# Editing a nanobody against an RsbU N-terminal domain-containing protein

The target is the phosphoserine phosphatase RsbU N-terminal domain-containing protein from Micrococcales.

Target sequence: MSPHRPARLVVDDLTQDYRATLRRFLPRRDEAARESAYELGRHAFTGGISLLVMTRIHQNVAIEVLRETGPDDRVDVAERSGELLLEVLAAYDMSHRSVLEPRHDDRTP

Starting nanobody, numbered sequentially along the chain: QVQLQESGGGLVQPGGSLRLSCAASGSDLIIRIFGWYRQDPGKGRELVALIAKIGVPAYAGSVKGRFTISRDNAKNTVYLEMSSLKPEDTAVYYCNADVQISRTSLEDFWGQGTQVTVSS

Predicted starting complex, target first:
Amino acid sequence: MSPHRPARLVVDDLTQDYRATLRRFLPRRDEAARESAYELGRHAFTGGISLLVMTRIHQNVAIEVLRETGPDDRVDVAERSGELLLEVLAAYDMSHRSVLEPRHDDRTP
Amino acid sequence: QVQLQESGGGLVQPGGSLRLSCAASGSDLIIRIFGWYRQDPGKGRELVALIAKIGVPAYAGSVKGRFTISRDNAKNTVYLEMSSLKPEDTAVYYCNADVQISRTSLEDFWGQGTQVTVSS
Repeated sequence: MSPHRPARLVVDDLTQDYRATLRRFLPRRDEAARESAYELGRHAFTGGISLLVMTRIHQNVAIEVLRETGPDDRVDVAERSGELLLEVLAAYDMSHRSVLEPRHDDRTP
Repeated sequence: QVQLQESGGGLVQPGGSLRLSCAASGSDLIIRIFGWYRQDPGKGRELVALIAKIGVPAYAGSVKGRFTISRDNAKNTVYLEMSSLKPEDTAVYYCNADVQISRTSLEDFWGQGTQVTVSS
């Protein structure tokens, strides 16, 4: 564990920024929030946060929001939160592919 | 109460550059997301850029490569450096901030806007 390395990318700050992003997204599917979620996923991947940890962050934040959500809106909110999770997963998927199958142009000896 | 003060707007020739600033004031602020939006008359407000507290930015496709958002967390200030400006960038630019008010609650605030005009 490197306390002063990405100390600046602390799991707590990632969680709080993700929470803000999800809450911005949910009312209107804000395009800005959708793109921010993708970029948070890329940032988390680069910072060594496993997909399982990021997914747990999402789960915890989504449950927080659902507890605040009235019965009539819960299905919609759950659906929208899933959409945002897919953005994060896409970032991990694209980043994982780049690590496993780098383009030869970038790796030519 | 959180107040956002924008500055840096103005008139510029196509291809020129501007730097917008927005300072947030208030007690004990934790701003999770700063954003810049813009609005043409008769249209809705559109995303320009966002930046999370941990420094992760996001941009609209129309401005990628030309605009850079950054933030100074110590000053609670967000910046938008705009380069290669085009007439279609002409708009009122609004600062937006999502402020953390509890462990799980946010409240968003908007500035009054600053005019950017790119003369053709």

All structures and outcomes here are computed predictions, not experimental measurements.

## Round 1: K53R

What happens when arginine replaces lysine in the nanobody's CDR2?

Result: K53R is predicted to bind better and becomes the running best. Both residues hydrogen-bond to target D17 through the backbone, and both are positive. Elsewhere, binder I33 gains packing against target R24, and binder L106 against target R19. The benefit may be indirect, since the contact at position 53 is unchanged.

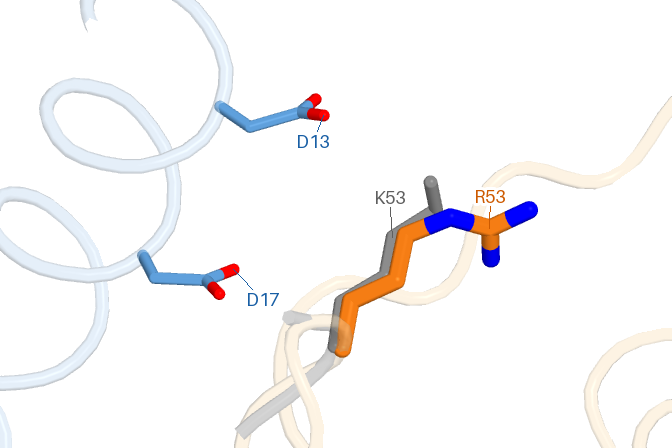
K53R near target D13 and D17, with the old side chain gray, the new one orange and target residues blue. The close-ups each come from a single predicted structure, whose polar contacts are dashed; the text follows the consensus of the predictions, so the two can differ.

## Round 2: T104A

How does the design respond to a smaller side chain in CDR3?

Result: The calculation strongly disfavors T104A, so the K53R design stays. Threonine packs against target E64, whereas alanine only grazes target R19. The lost packing probably matters more than a new backbone hydrogen bond from binder Y59 to target E35.

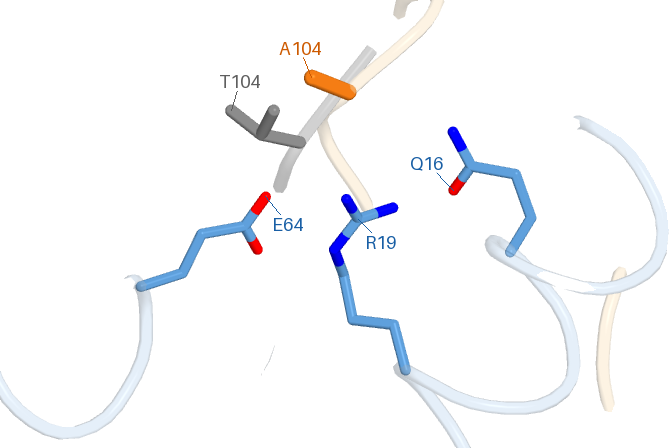
T104A with target Q16, R19 and E64.

## Round 3: A52G + R53I + Q100R + T104V

What follows from editing CDR2 and CDR3 together?

Result: This variant is far inferior by the score and is dropped. In the running best, binder A52 and R53 meet target D17, while binder Q100 and T104 rest against target Q16 and E64, respectively. The variant cannot be placed reliably on the target, so its contacts are unknown and no single edit can be blamed.

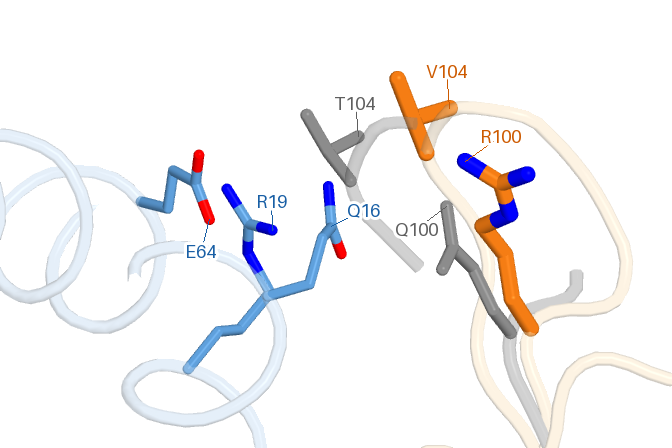
T104V and Q100R overlaid on the earlier pose, with target Q16, R19 and E64.

## Round 4: I33V + G35D + R53Y + Y59I

How do paired edits in CDR1 and CDR2 fare?

Result: The set is predicted to bind much worse and is discarded. Beforehand, binder I33 packs against target A20, T21 and R24, and binder R53 bonds to target D17, while binder G35 and Y59 make only marginal contact. An aspartate might suit nearby target R24, but with no dependable pose that pairing cannot be assessed.

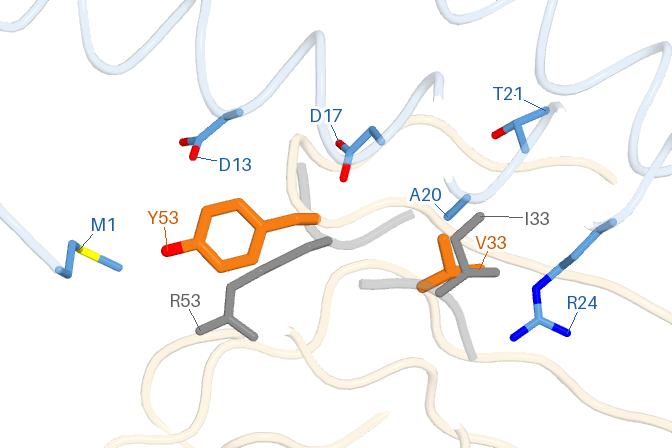
I33V and R53Y with target D13, D17, A20, T21 and R24.

## Round 5: I33W + Y59H + Q100S + L106D

What is the effect of changing side-chain size and polarity across the CDRs?

Result: The calculation heavily disfavors this combination, leaving the running best unchanged. Binder I33 and L106 originally pack around target A20, and binder Q100 against target Q16. Tryptophan could crowd that surface and aspartate would remove hydrophobic packing, but the new pose is too uncertain to confirm either idea.

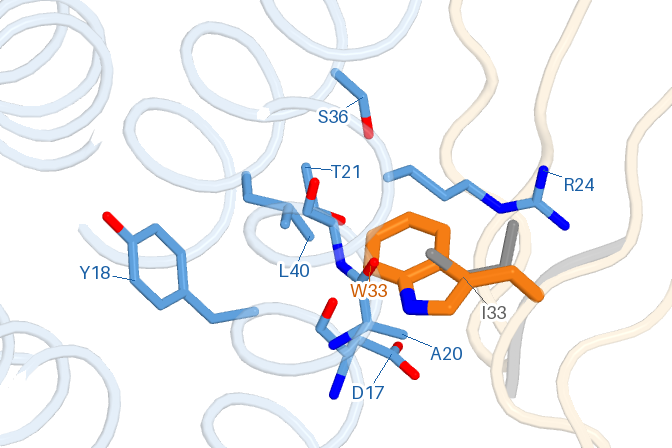
I33W overlaid on the earlier pose, with target A20, T21 and R24.

## Round 6: R32Y + R53K + I54N + R103H

What happens when several arginines and a CDR2 isoleucine are exchanged?

Result: By the score, the variant is far inferior and is set aside. It removes binder R32's salt bridges to target D13 and D17, and puts a polar residue where binder I54 packs against target L40 and H43. It also reverses round 1 and alters binder R103, whose backbone bonds to target Q16 and R19. No reliable complex emerges to separate these effects.

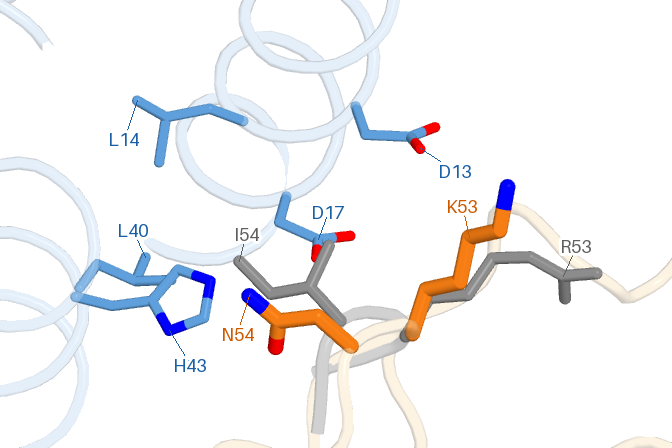
I54N and R53K overlaid on the earlier pose, with target D13, D17, L40 and H43.

## Round 7: F34Y + V56I + Q100E + L106V

How does the interface respond to replacements of similar shape?

Result: Much weaker binding is predicted, and the edits are not kept. Binder V56 originally fits against target E39, L40 and H43, binder Q100 and L106 cover target Q16, R19 and A20, and binder F34 only brushes target R24. The variant's placement is uncertain, so the cause is unresolved, but modest edits can evidently be costly in combination.

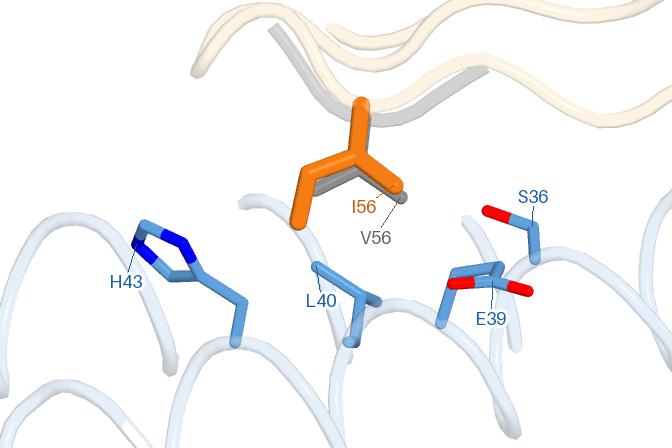
V56I with target S36, E39, L40 and H43.

## Round 8: A52P

What does proline do at this CDR2 position?

Result: A52P is strongly disfavored by the calculation and is dropped. Alanine packs against target D17, while the proline variant has no trustworthy pose. Proline restricts the backbone and may distort the stretch where binder R53 and I54 hydrogen-bond to that same aspartate.

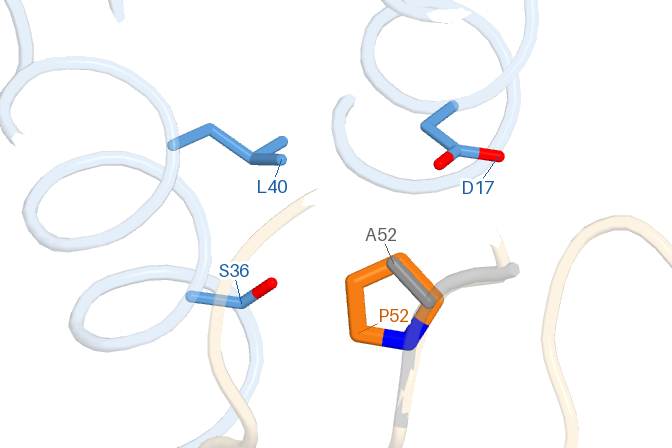
A52P overlaid on the earlier pose, with target D17, S36 and L40.

## Round 9: V56K

How does lysine compare with valine further along CDR2?

Result: V56K is predicted to bind far worse, so valine stays. Valine packs against target E39, L40 and H43. Lysine could in principle pair with the glutamate, but no convincing pose is found. A long, charged side chain probably suits this partly hydrophobic patch less well than a compact, nonpolar one.

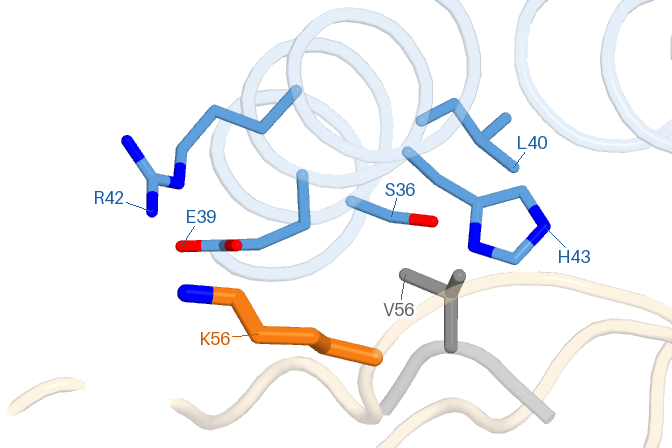
V56K overlaid on the earlier pose, with target E39, L40, R42 and H43.

## Round 10: A52L

What does leucine do at position 52 of CDR2?

Result: A52L is far superior by the score and joins K53R in the running best. Leucine retains alanine's packing against target D17 and also reaches target L40. It plausibly fills spare room without the backbone restriction of proline. Nearby contacts shift too: binder I54 loses its packing against target L40, while binder R32 gains packing against target A20.

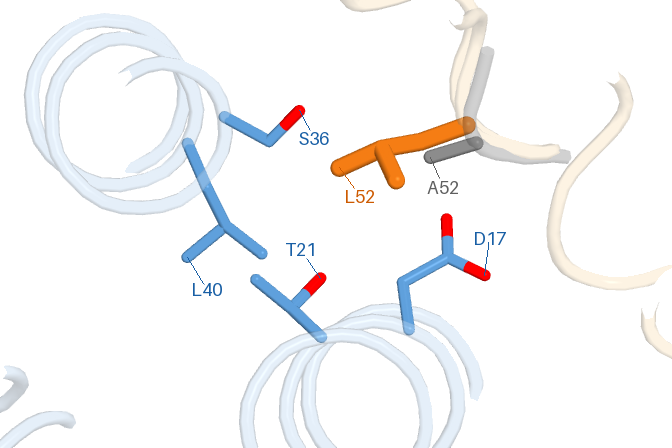
A52L with target D17, T21, S36 and L40.

## Round 11: R53G

What happens when this CDR2 position has no side chain?

Result: The calculation disfavors R53G by a wide margin, and arginine is retained. Glycine preserves the backbone hydrogen bond to target D17, but binder V56 loses its packing against target L40. A side chain here may steady the loop, or supply useful positive charge near the target's aspartates. Either would fit both lysine and arginine outperforming glycine.

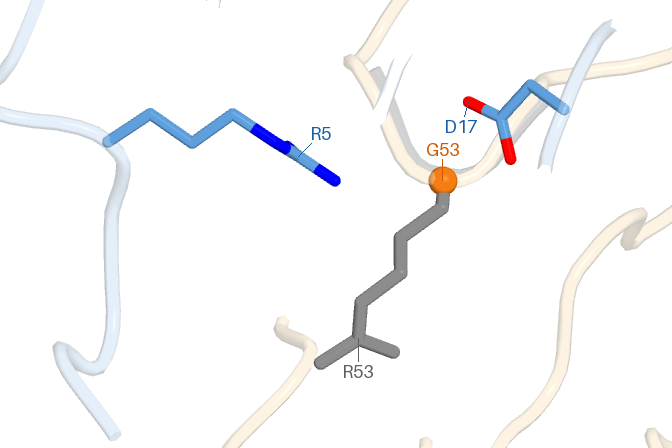
R53G with target R5 and D17.

## Round 12: R32A + I33V + P57E + R103K

How do smaller CDR1 residues fare alongside edits in the other loops?

Result: The variant is predicted to bind worse and is not carried forward. Binder A32 only skims target D17, without arginine's salt bridges to target D13 and D17. Binder V33 still packs against target A20 and adds target R24, while position 57 remains peripheral. Binder K103 lies near target R8 instead of R19, again pairing like charges. The missing salt bridges are a plausible cause, though not an isolated one, and binder Y37 also loses its hydrogen bond to target R24.

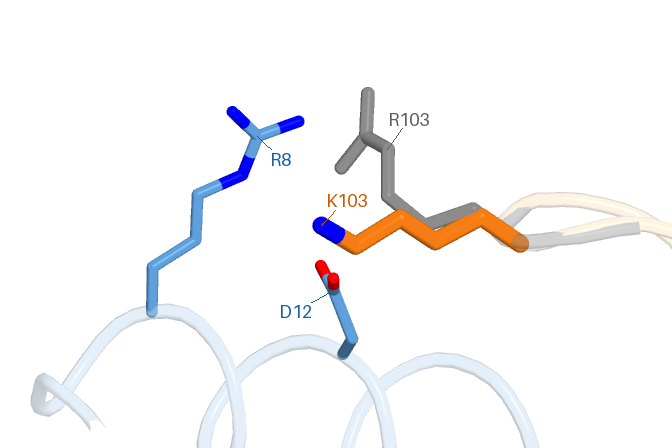
R103K with target R8 and D12, the old binder overlaid on the new pose.

## Round 13: I33A + P57I + R103D + D108E

What comes of a charge reversal in CDR3 with three accompanying edits?

Result: The calculation favors this set, and all its edits enter the running best. Binder D103 keeps a backbone hydrogen bond to target Q16, loses the one to target R19, and no longer places a positive charge beside that arginine. Binder A33 makes lighter contact than isoleucine, position 57 still only grazes target E39, and position 108 has no steady contact.

In the framework, binder L47 gains contacts with target D30 and A33, while CDR2's L52 loses its packing against target L40. Relief of charge repulsion may help, but no edit can be credited individually.

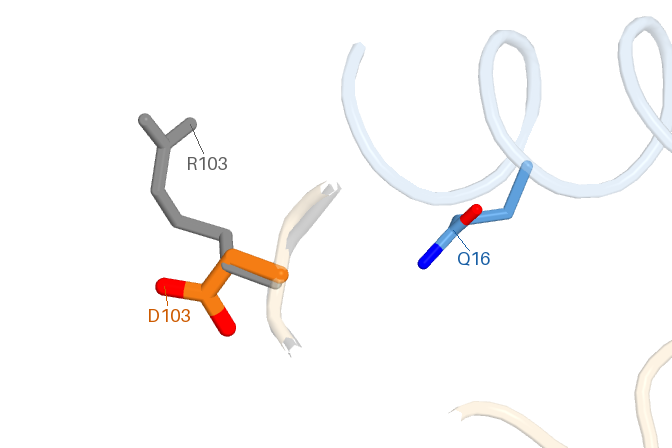
R103D with target Q16, the old binder overlaid on the new pose.

## Round 14: G35E + A97W + S102H + D103T

What is the effect of an acidic CDR1 residue plus changes along CDR3?

Result: The combination is much inferior by the score and is discarded. Binder G35 and A97 originally sit just within reach of target R24, and binder S102 and D103 bond to target Q16 through the backbone. Larger residues might crowd the arginine, although the pose is too uncertain to tell.

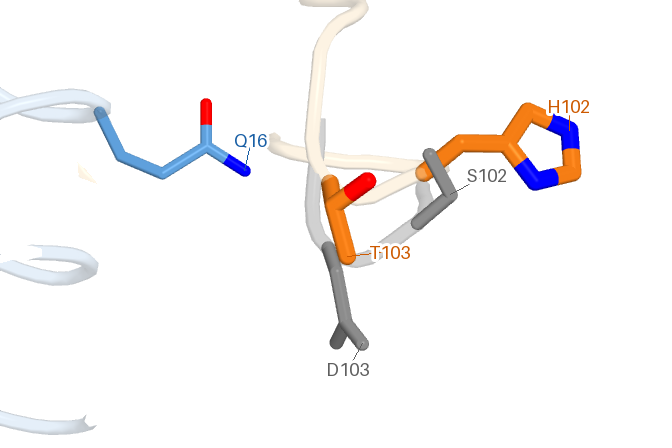
D103T and S102H overlaid on the earlier pose, with target Q16.

## Round 15: S102T

What does an added methyl group do in CDR3?

Result: S102T is predicted to bind about as well, so the running best stands. The backbone hydrogen bond to target Q16 persists, which may explain why either small polar residue serves. A salt bridge from binder K64 to target E35 disappears without a clear net cost.

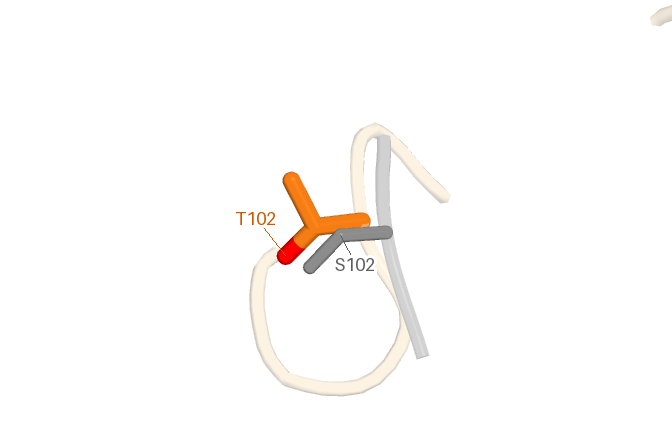
S102T, with no target residue close enough to be drawn.

## Round 16: G35R

How does arginine compare with glycine in CDR1?

Result: G35R is disfavored by the calculation, and glycine stays. Arginine packs against target R24, which glycine hardly reaches, but brings like charges together. Binder R32 also loses its salt bridge to target D13, and binder L47 its contacts with target D30. Repulsion or crowding probably outweighs the added packing.

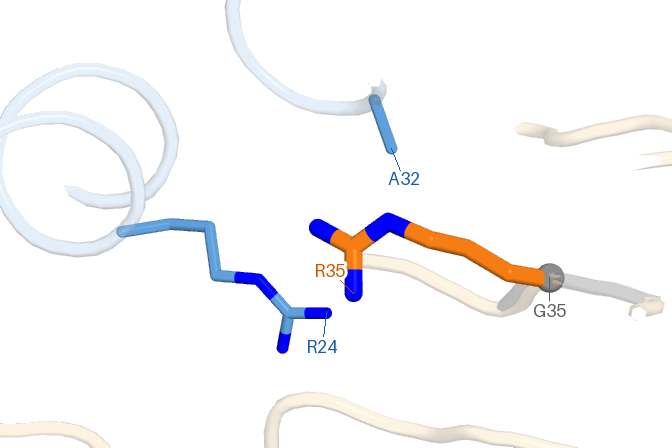
G35R with target R24 and A32, the old binder overlaid on the new pose.

## Round 17: D98P

What happens when proline replaces this CDR3 aspartate?

Result: D98P is predicted to bind much worse and is dropped. Both residues pack against target A20, but proline trades the salt bridge with target R24 for packing alone. Backbone hydrogen bonds from binder S102 to target Q16 and binder T104 to target R19 also vanish, suggesting an altered loop shape on top of the lost charge pair.

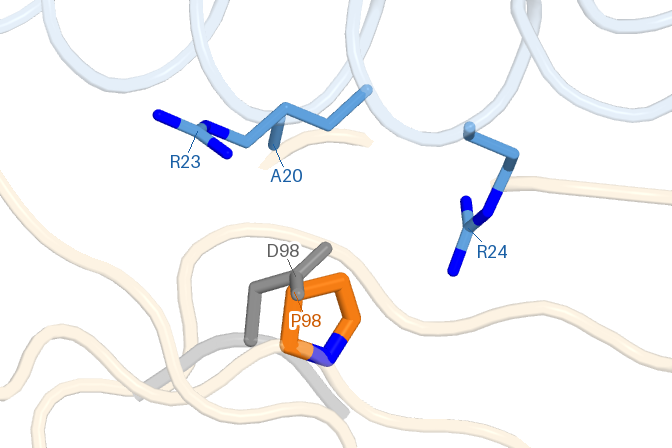
D98P with target A20, R23 and R24.

## Round 18: R32S + L52I + S105T + L106R

How does the design respond to removing a CDR1 arginine and adding one in CDR3, among other edits?

Result: The score marks this variant as far inferior, and the running best is retained. Serine cannot reproduce binder R32's salt bridges to target D13 and D17, and arginine replaces a leucine that packs against positively charged target R19. Binder L52, against target D17, and the peripheral S105 change as well. Without a credible pose, their separate effects are unknown.

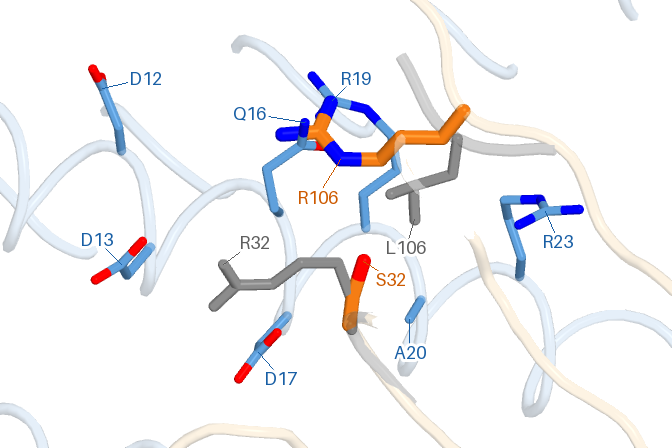
L106R and R32S overlaid on the earlier pose, with target D13, Q16, D17, R19 and A20.

## The final design

The best design overall comes from round 13 and carries I33A + A52L + K53R + P57I + R103D + D108E. It is predicted to bind far better than the starting nanobody, with a confidently modelled interface.

Final sequence: QVQLQESGGGLVQPGGSLRLSCAASGSDLIIRAFGWYRQDPGKGRELVALILRIGVIAYAGSVKGRFTISRDNAKNTVYLEMSSLKPEDTAVYYCNADVQISDTSLEEFWGQGTQVTVSS

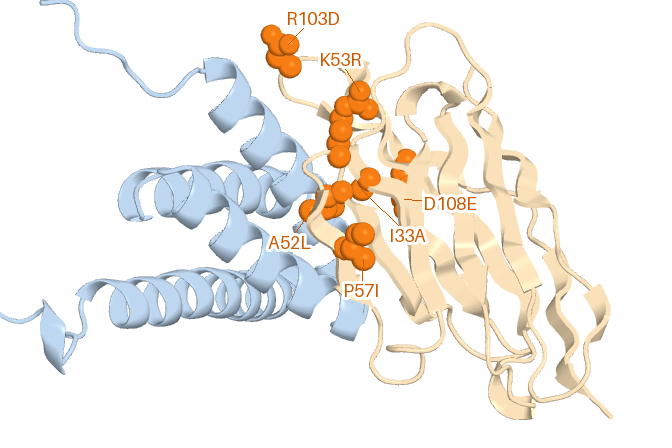
The final complex, with the target pale blue, the binder pale orange and side chains that differ from the start as orange spheres.

## What this target wants from a binder

The predictions favor complementary charges along the target helix bearing D13, D17 and R24. Binder R32 pairs with the aspartates, while binder D98 pairs with the arginine, supported by hydrogen bonds from binder Y37 and N96.

In CDR2, they favor leucine at 52 and arginine at 53, with nonpolar I54 and V56 covering target L40 and H43. In CDR3, threonine is preferred to alanine at 104, and serine or threonine serves at 102. Binder L106 packs against target Q16, R19 and A20, and framework L47 against target D30, A32 and A33. Aspartate at 103 is favored only as part of a group.

The single edits argue against proline at binder positions 52 and 98, glycine at 53, lysine at 56, and arginine at 35, where it faces the target's own R24.